The target is a kinesin light chain from stony corals (Scleractinia), possibly just one domain of the protein. Its site is a mostly helical surface with an adjoining loop, where leucines and an isoleucine lie among charged side chains.

Target sequence: MRSLQTEAWRPPWTASILHYIGDSYKALAIGNSEHGYAEQAEMYFREALELRRRLLGVHQDTARSHVFLSDVSVIRGEFKSALEELEKALEIQKDVLGPQHKITSDTLDKITDVLAKLDTKKRQRKDGKT

The binder is a nanobody, numbered sequentially along its chain, with binding loops CDR1, CDR2 and CDR3.

Starting sequence: QVQLVESGGGLVQAGGSLRLSCAASRSDLIAIYMGWYRQAPGKQRELVADITLLGNTKYADSVKGRFTIARDNAKNTAYLQMNSLKPEDTAVYYCNALISSREYNQLWGQGTQVTVSS

Every structure and outcome here is computed, and none has been confirmed by experiment. Each candidate is built on and compared with the reference, the best design so far.

In the model, does arginine in place of the binder's Gln106 tighten or loosen the complex?

Prediction: It loosens it greatly. This CDR3 glutamine rests against target Pro99 in the reference, whereas the candidate has no reliable pose. A longer, charged side chain may fit poorly beside the target's loop.

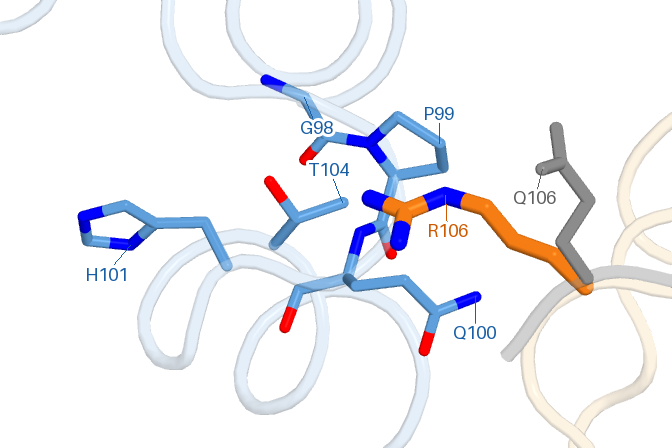
Arginine in place of binder Gln106, overlaid on the reference pose near target Pro99, Gln100 and His101, with the old side chain gray, the new one orange and target residues blue. These views use one predicted model apiece and draw its polar contacts as dashes; a bond that most other predictions lack is treated as absent in the text.

Does proline in place of the binder's Leu54 reduce affinity for the target?

Prediction: Yes, affinity seems to fall sharply. This CDR2 leucine lies against target Leu83, Glu84 and Glu87, and its backbone hydrogen-bonds to Glu87. Proline has less reach and no amide hydrogen, which may explain why the model cannot place the candidate confidently.

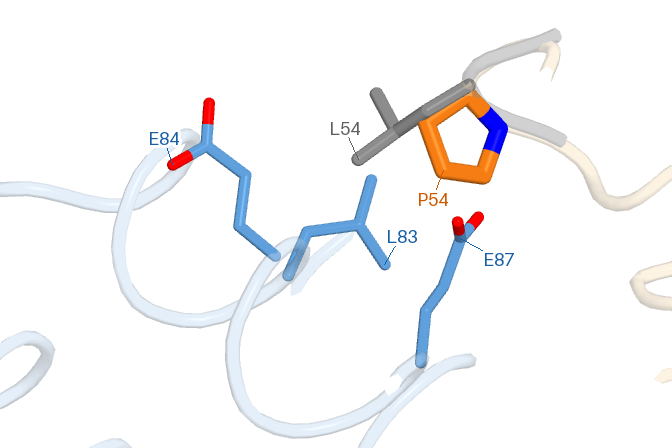
Proline in place of binder Leu54, overlaid on the reference pose beside target Leu83, Glu84 and Glu87.

Would histidine in place of the binder's Ile32 disrupt binding?

Prediction: Yes, severely. From CDR1, the isoleucine meets target Leu108 and Ile111. A polar ring probably suits this greasy patch poorly, and no dependable pose emerges.

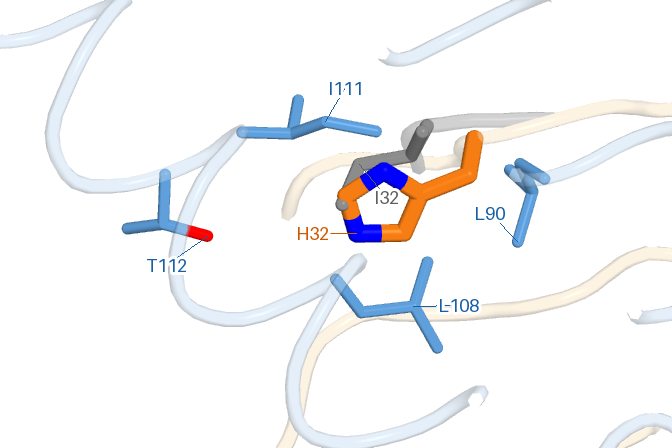
Histidine in place of binder Ile32, with target Leu90, Leu108, Ile111 and Thr112.

Does leucine in place of the binder's Ser100 tighten or loosen the modelled complex?

Prediction: It becomes much looser. The CDR3 serine sits against target Leu108 and hydrogen-bonds to target Asp109. Leucine leaves the pose uncertain, perhaps because it needs more room than this spot offers.

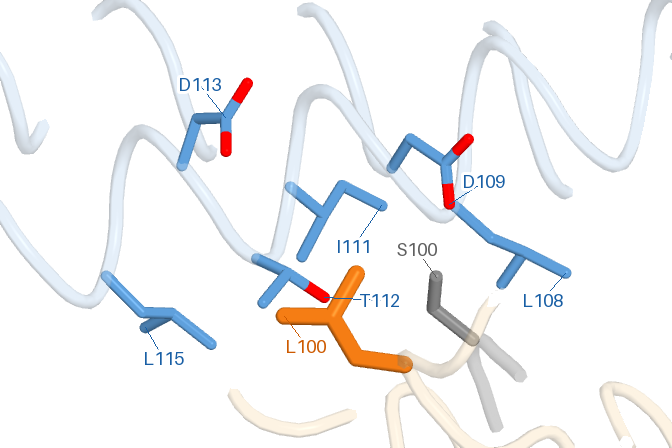
Leucine in place of binder Ser100, overlaid on the reference pose near target Leu108, Asp109 and Thr112.

Does tyrosine in place of the binder's Ser101 reduce affinity?

Prediction: No, affinity seems to increase, and this candidate becomes the reference. Neither residue makes lasting contact with the target from this CDR3 position, although binder Leu98 gains a contact with target Lys94. The benefit may be indirect, through the shape of the loop.

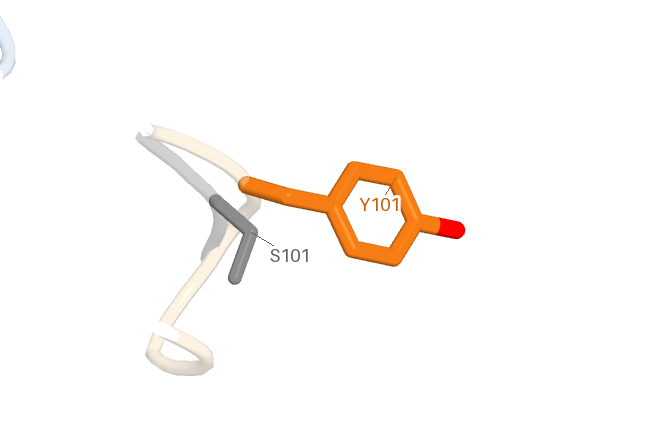
Tyrosine in place of binder Ser101, with no target residue close enough to draw.

Would leucine in place of the binder's Asn105 disrupt binding?

Prediction: Yes, badly. This CDR3 asparagine hydrogen-bonds to target Ser105 and the backbone of target Pro99, while nestling against the target's Gln100, Ser105 and Leu108. Leucine is similar in size but its side chain cannot make those bonds, a likely reason that no trustworthy pose is found.

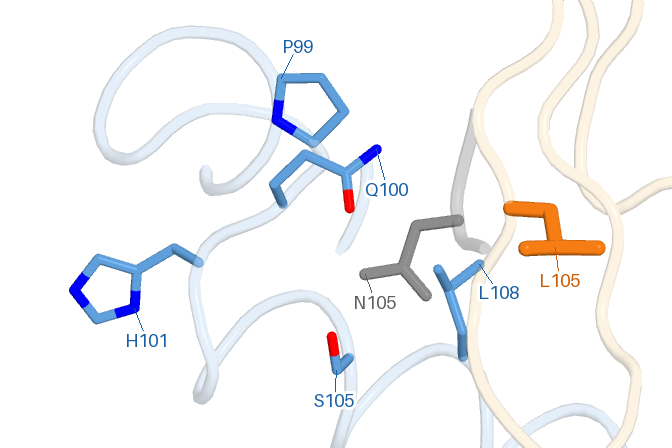
Leucine in place of binder Asn105, overlaid on the reference pose among target Pro99, Gln100, Ser105 and Leu108.

Do tyrosine in place of the binder's Ser100 and leucine in place of its Asn105 together tighten or loosen the modelled complex?

Prediction: They loosen it greatly. The side chains that bond to target Asp109, Pro99 and Ser105 are gone, and the pose is unresolved. Leucine at 105 is already very damaging alone, so the tyrosine's share is unknown.

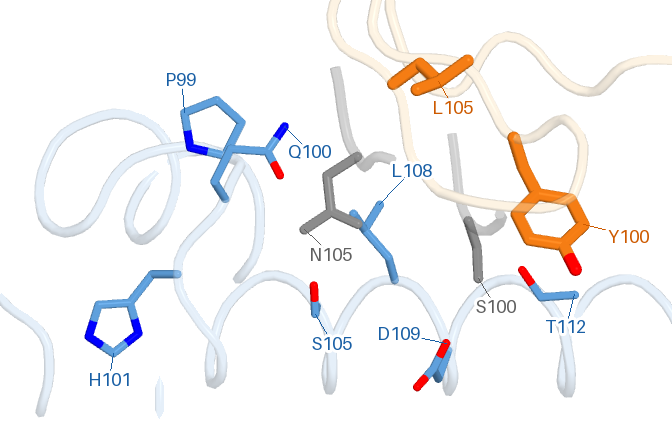
Tyrosine and leucine in place of binder Ser100 and Asn105, with target Pro99, Ser105, Leu108 and Asp109.

Does glutamine in place of the binder's Ser100 reduce affinity?

Prediction: Yes, affinity seems to drop steeply. Glutamine could in principle hydrogen-bond to target Asp109 as serine does, yet the candidate finds no convincing pose. With polar and nonpolar replacements both faring poorly, bulk is the likelier problem.

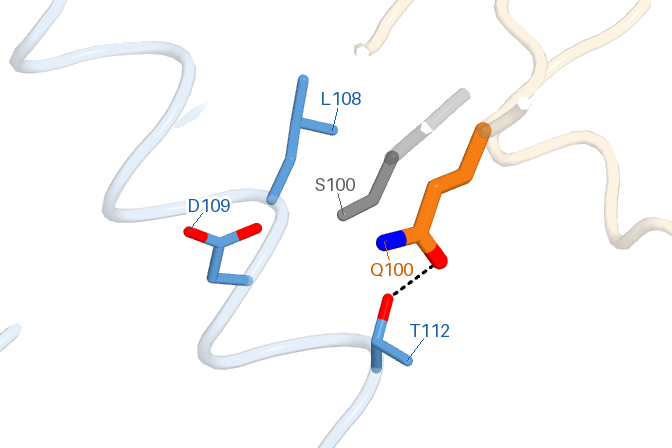
Glutamine in place of binder Ser100, with target Leu108, Asp109 and Thr112.

Would arginine in place of the binder's Asn56 disrupt binding?

Prediction: No, it enhances binding, and the arginine is carried forward. The CDR2 asparagine only grazes target Glu87, while the long, positive arginine forms a salt bridge with target Glu91. That pairing appears to outweigh a lost contact between binder Leu98 and target Leu90.

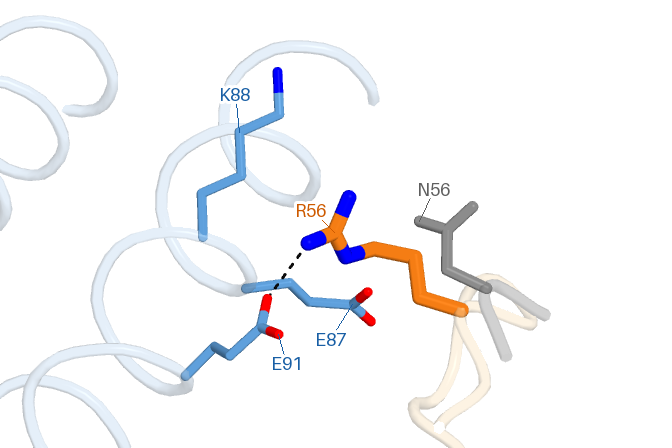
Arginine in place of binder Asn56, with target Glu87, Lys88 and Glu91.

Do serine in place of the binder's Thr52 and phenylalanine in place of its Leu53 tighten or loosen the modelled complex?

Prediction: They tighten it, and both join the reference. These CDR2 positions keep their roles: the hydroxyl at 52 and the backbone at 53 hydrogen-bond to target Glu87, and the side chain at 53 leans on target Leu115. Elsewhere, binder Tyr33 gains contact with target Leu90, and binder Asp50 forms a salt bridge with target Lys94. The nanobody may be settling more snugly, but neither substitution can be credited alone.

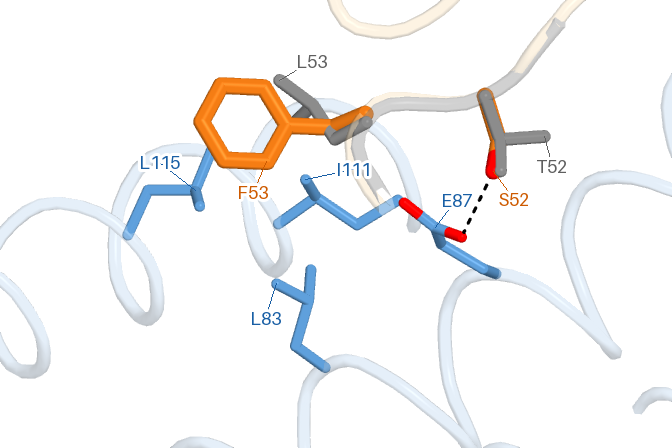
Serine and phenylalanine in place of binder Thr52 and Leu53, with target Leu83, Glu87, Ile111 and Leu115.

Does glutamate in place of the binder's Tyr104 reduce affinity?

Prediction: No, affinity seems steady, and the reference stands. Neither side chain engages the target consistently, which probably explains why this CDR3 position tolerates so different a residue.

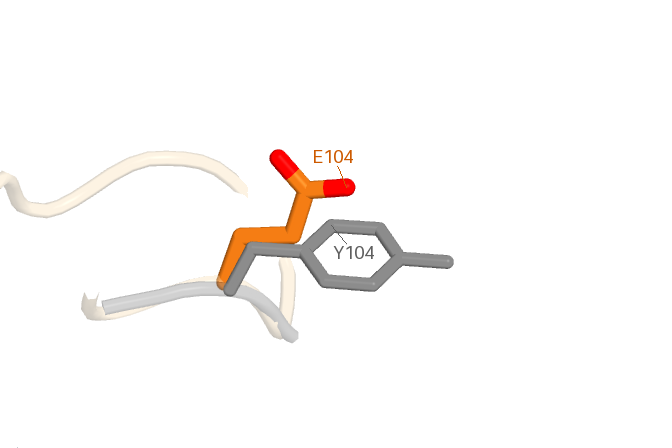
Glutamate in place of binder Tyr104, with no target residue within drawing range.

Would putting asparagine back in place of the binder's Arg56 disrupt binding?

Prediction: No, binding looks undisturbed, though without a gain the reference keeps arginine. Its salt bridge to target Glu91 disappears, but asparagine hydrogen-bonds to target Glu87. Meanwhile, binder Tyr33 hydrogen-bonds to Glu91 and binder Lys58 forms a salt bridge with it. In this background, neighbours seem able to cover for the arginine.

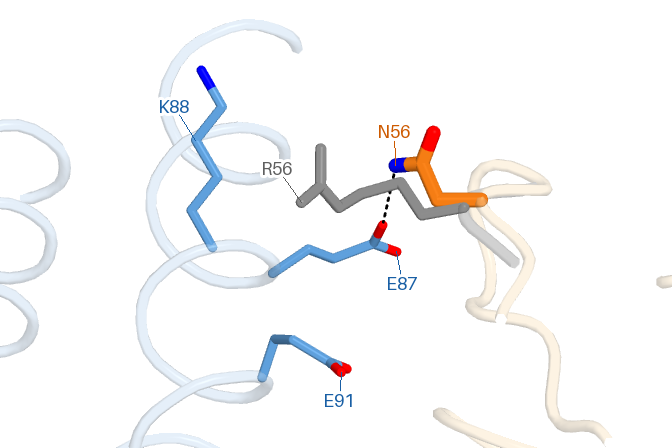
Asparagine in place of binder Arg56, with target Glu87, Lys88 and Glu91.

In the model, does tyrosine in place of the binder's Asp50 tighten or loosen the complex?

Prediction: It loosens it markedly. The CDR2 aspartate pairs with target Lys94, and the candidate lacks a credible pose. Losing the negative charge, adding a bulky ring, or both could be responsible.

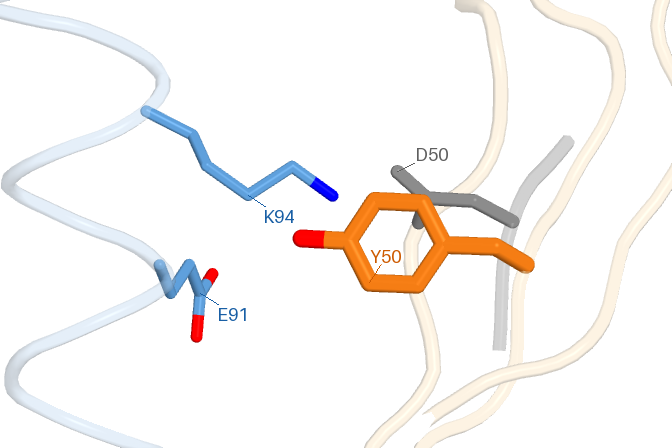
Tyrosine in place of binder Asp50, with target Glu91 and Lys94.

Do glycine in place of the binder's Ser100 and proline in place of its Glu103 reduce affinity?

Prediction: No, affinity seems about the same, and neither is kept. Glycine gives up the hydrogen bond to target Asp109 and only brushes target Leu108 and Thr112. Proline, like the glutamate, just skims target Gln100. A new salt bridge from binder Arg102 to target Asp109 may compensate for the lost bond.

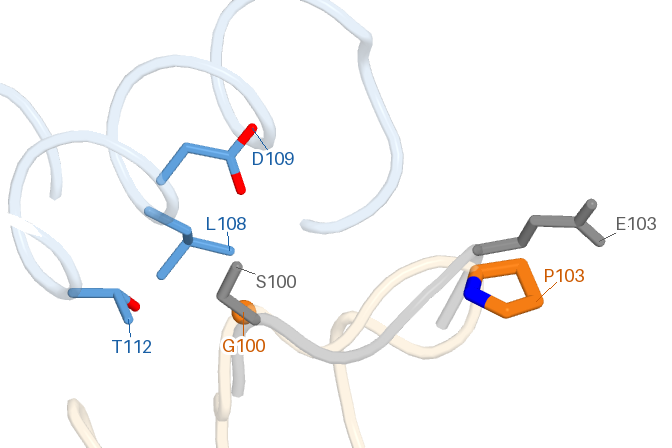
Glycine and proline in place of binder Ser100 and Glu103, with target Leu108, Asp109 and Thr112.

Would histidine in place of the binder's Leu54 disrupt binding?

Prediction: Yes, drastically, leaving no well-defined pose. The leucine now lies against target Lys80 as well as Leu83, Glu84 and Glu87. Unlike proline, histidine can still donate a backbone hydrogen bond, so leucine's shape and nonpolar surface probably matter in their own right.

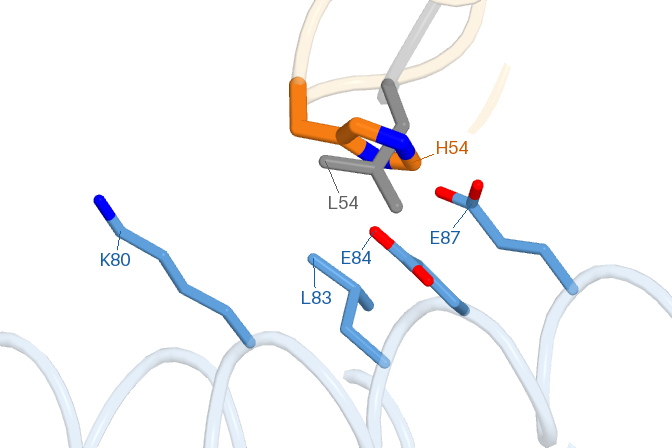
Histidine in place of binder Leu54, with target Lys80, Leu83, Glu84 and Glu87.

Do valine in place of the binder's Leu29 and glycine in place of its Ser100 tighten or loosen the modelled complex?

Prediction: Neither; the complex is essentially unchanged, and the reference stays. Position 29 in CDR1 has no persistent target contact either way. Glycine lightly touches target Leu108, Asp109 and Thr112, without serine's hydrogen bond. This again suggests that smallness matters more than that bond at position 100, although glycine is never tested alone.

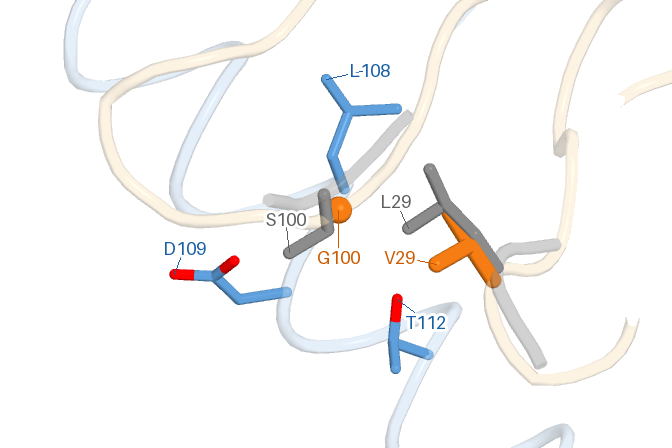
Valine and glycine in place of binder Leu29 and Ser100, with target Leu108, Asp109 and Thr112.

Does proline in place of the binder's Ala31 reduce affinity?

Prediction: No, affinity seems to hold level, and alanine is retained. Neither residue stays in contact with the target, and CDR1 apparently accommodates a stiffer backbone here.

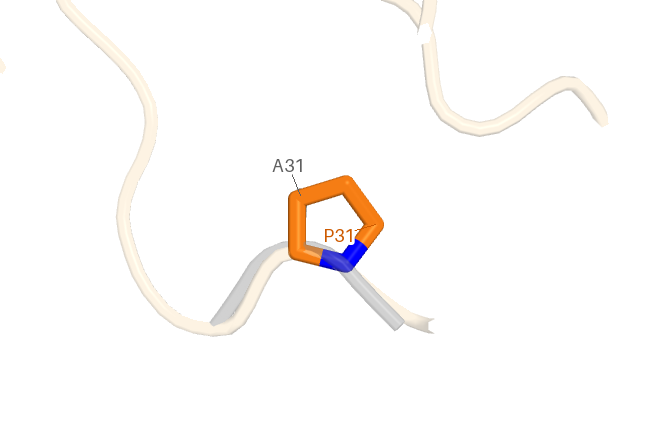
Proline in place of binder Ala31, with no target residue near enough to show.

Would lysine in place of the binder's Glu103 disrupt binding?

Prediction: No, binding looks much the same, so the substitution is not adopted. Both side chains make only glancing contact with target Gln100, so reversing the charge at this CDR3 position probably has little to act on.

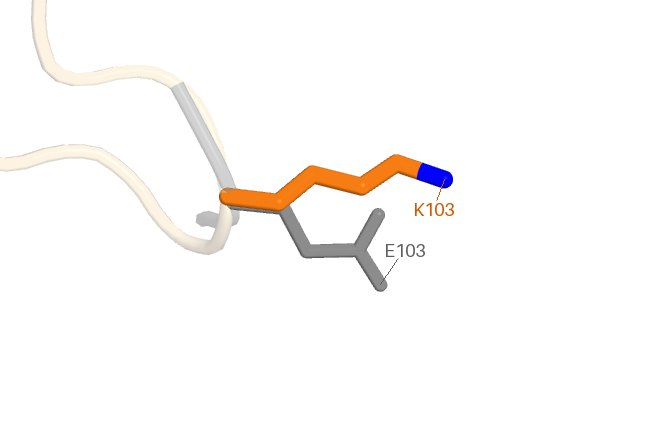
Lysine in place of binder Glu103, with no target residue close enough to appear.

The best design overall carries serine in place of Thr52, phenylalanine in place of Leu53, arginine in place of Asn56 and tyrosine in place of Ser101. It is predicted to bind far better than the starting nanobody, with moderate confidence in the modelled interface.

Final sequence: QVQLVESGGGLVQAGGSLRLSCAASRSDLIAIYMGWYRQAPGKQRELVADISFLGRTKYADSVKGRFTIARDNAKNTAYLQMNSLKPEDTAVYYCNALISYREYNQLWGQGTQVTVSS

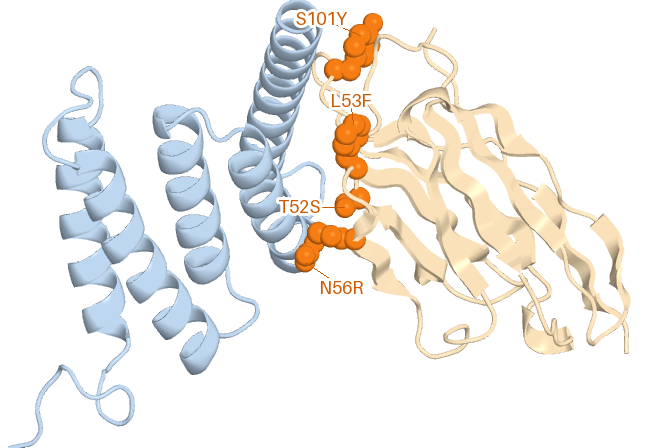
The whole final complex, with the target pale blue, the binder pale orange and the side chains that differ from the start as orange spheres.

The predictions favor a binder that covers this target's nonpolar patches with nonpolar side chains: Ile32 on target Leu108 and Ile111, Ile30 and Phe53 on target Leu115, and Leu54 beside target Leu83. They also favor polar partners for the charges nearby. Binder Ser52 and the backbone at 53 and 54 hold target Glu87, binder Asp50 pairs with target Lys94, and target Glu91 takes binder Arg56 or, alternatively, Tyr33 and Lys58.

In CDR3, the predictions favor a small residue at 100, hydrogen-bonding asparagine at 105 and glutamine at 106 against the target's loop. Tyrosine at 101 helps without a steady contact of its own, while binder positions 29, 31, 103 and 104 tolerate the changes tried. The substitutions to avoid are histidine at 32 or 54, proline at 54, tyrosine at 50, larger side chains at 100, leucine at 105 and arginine at 106.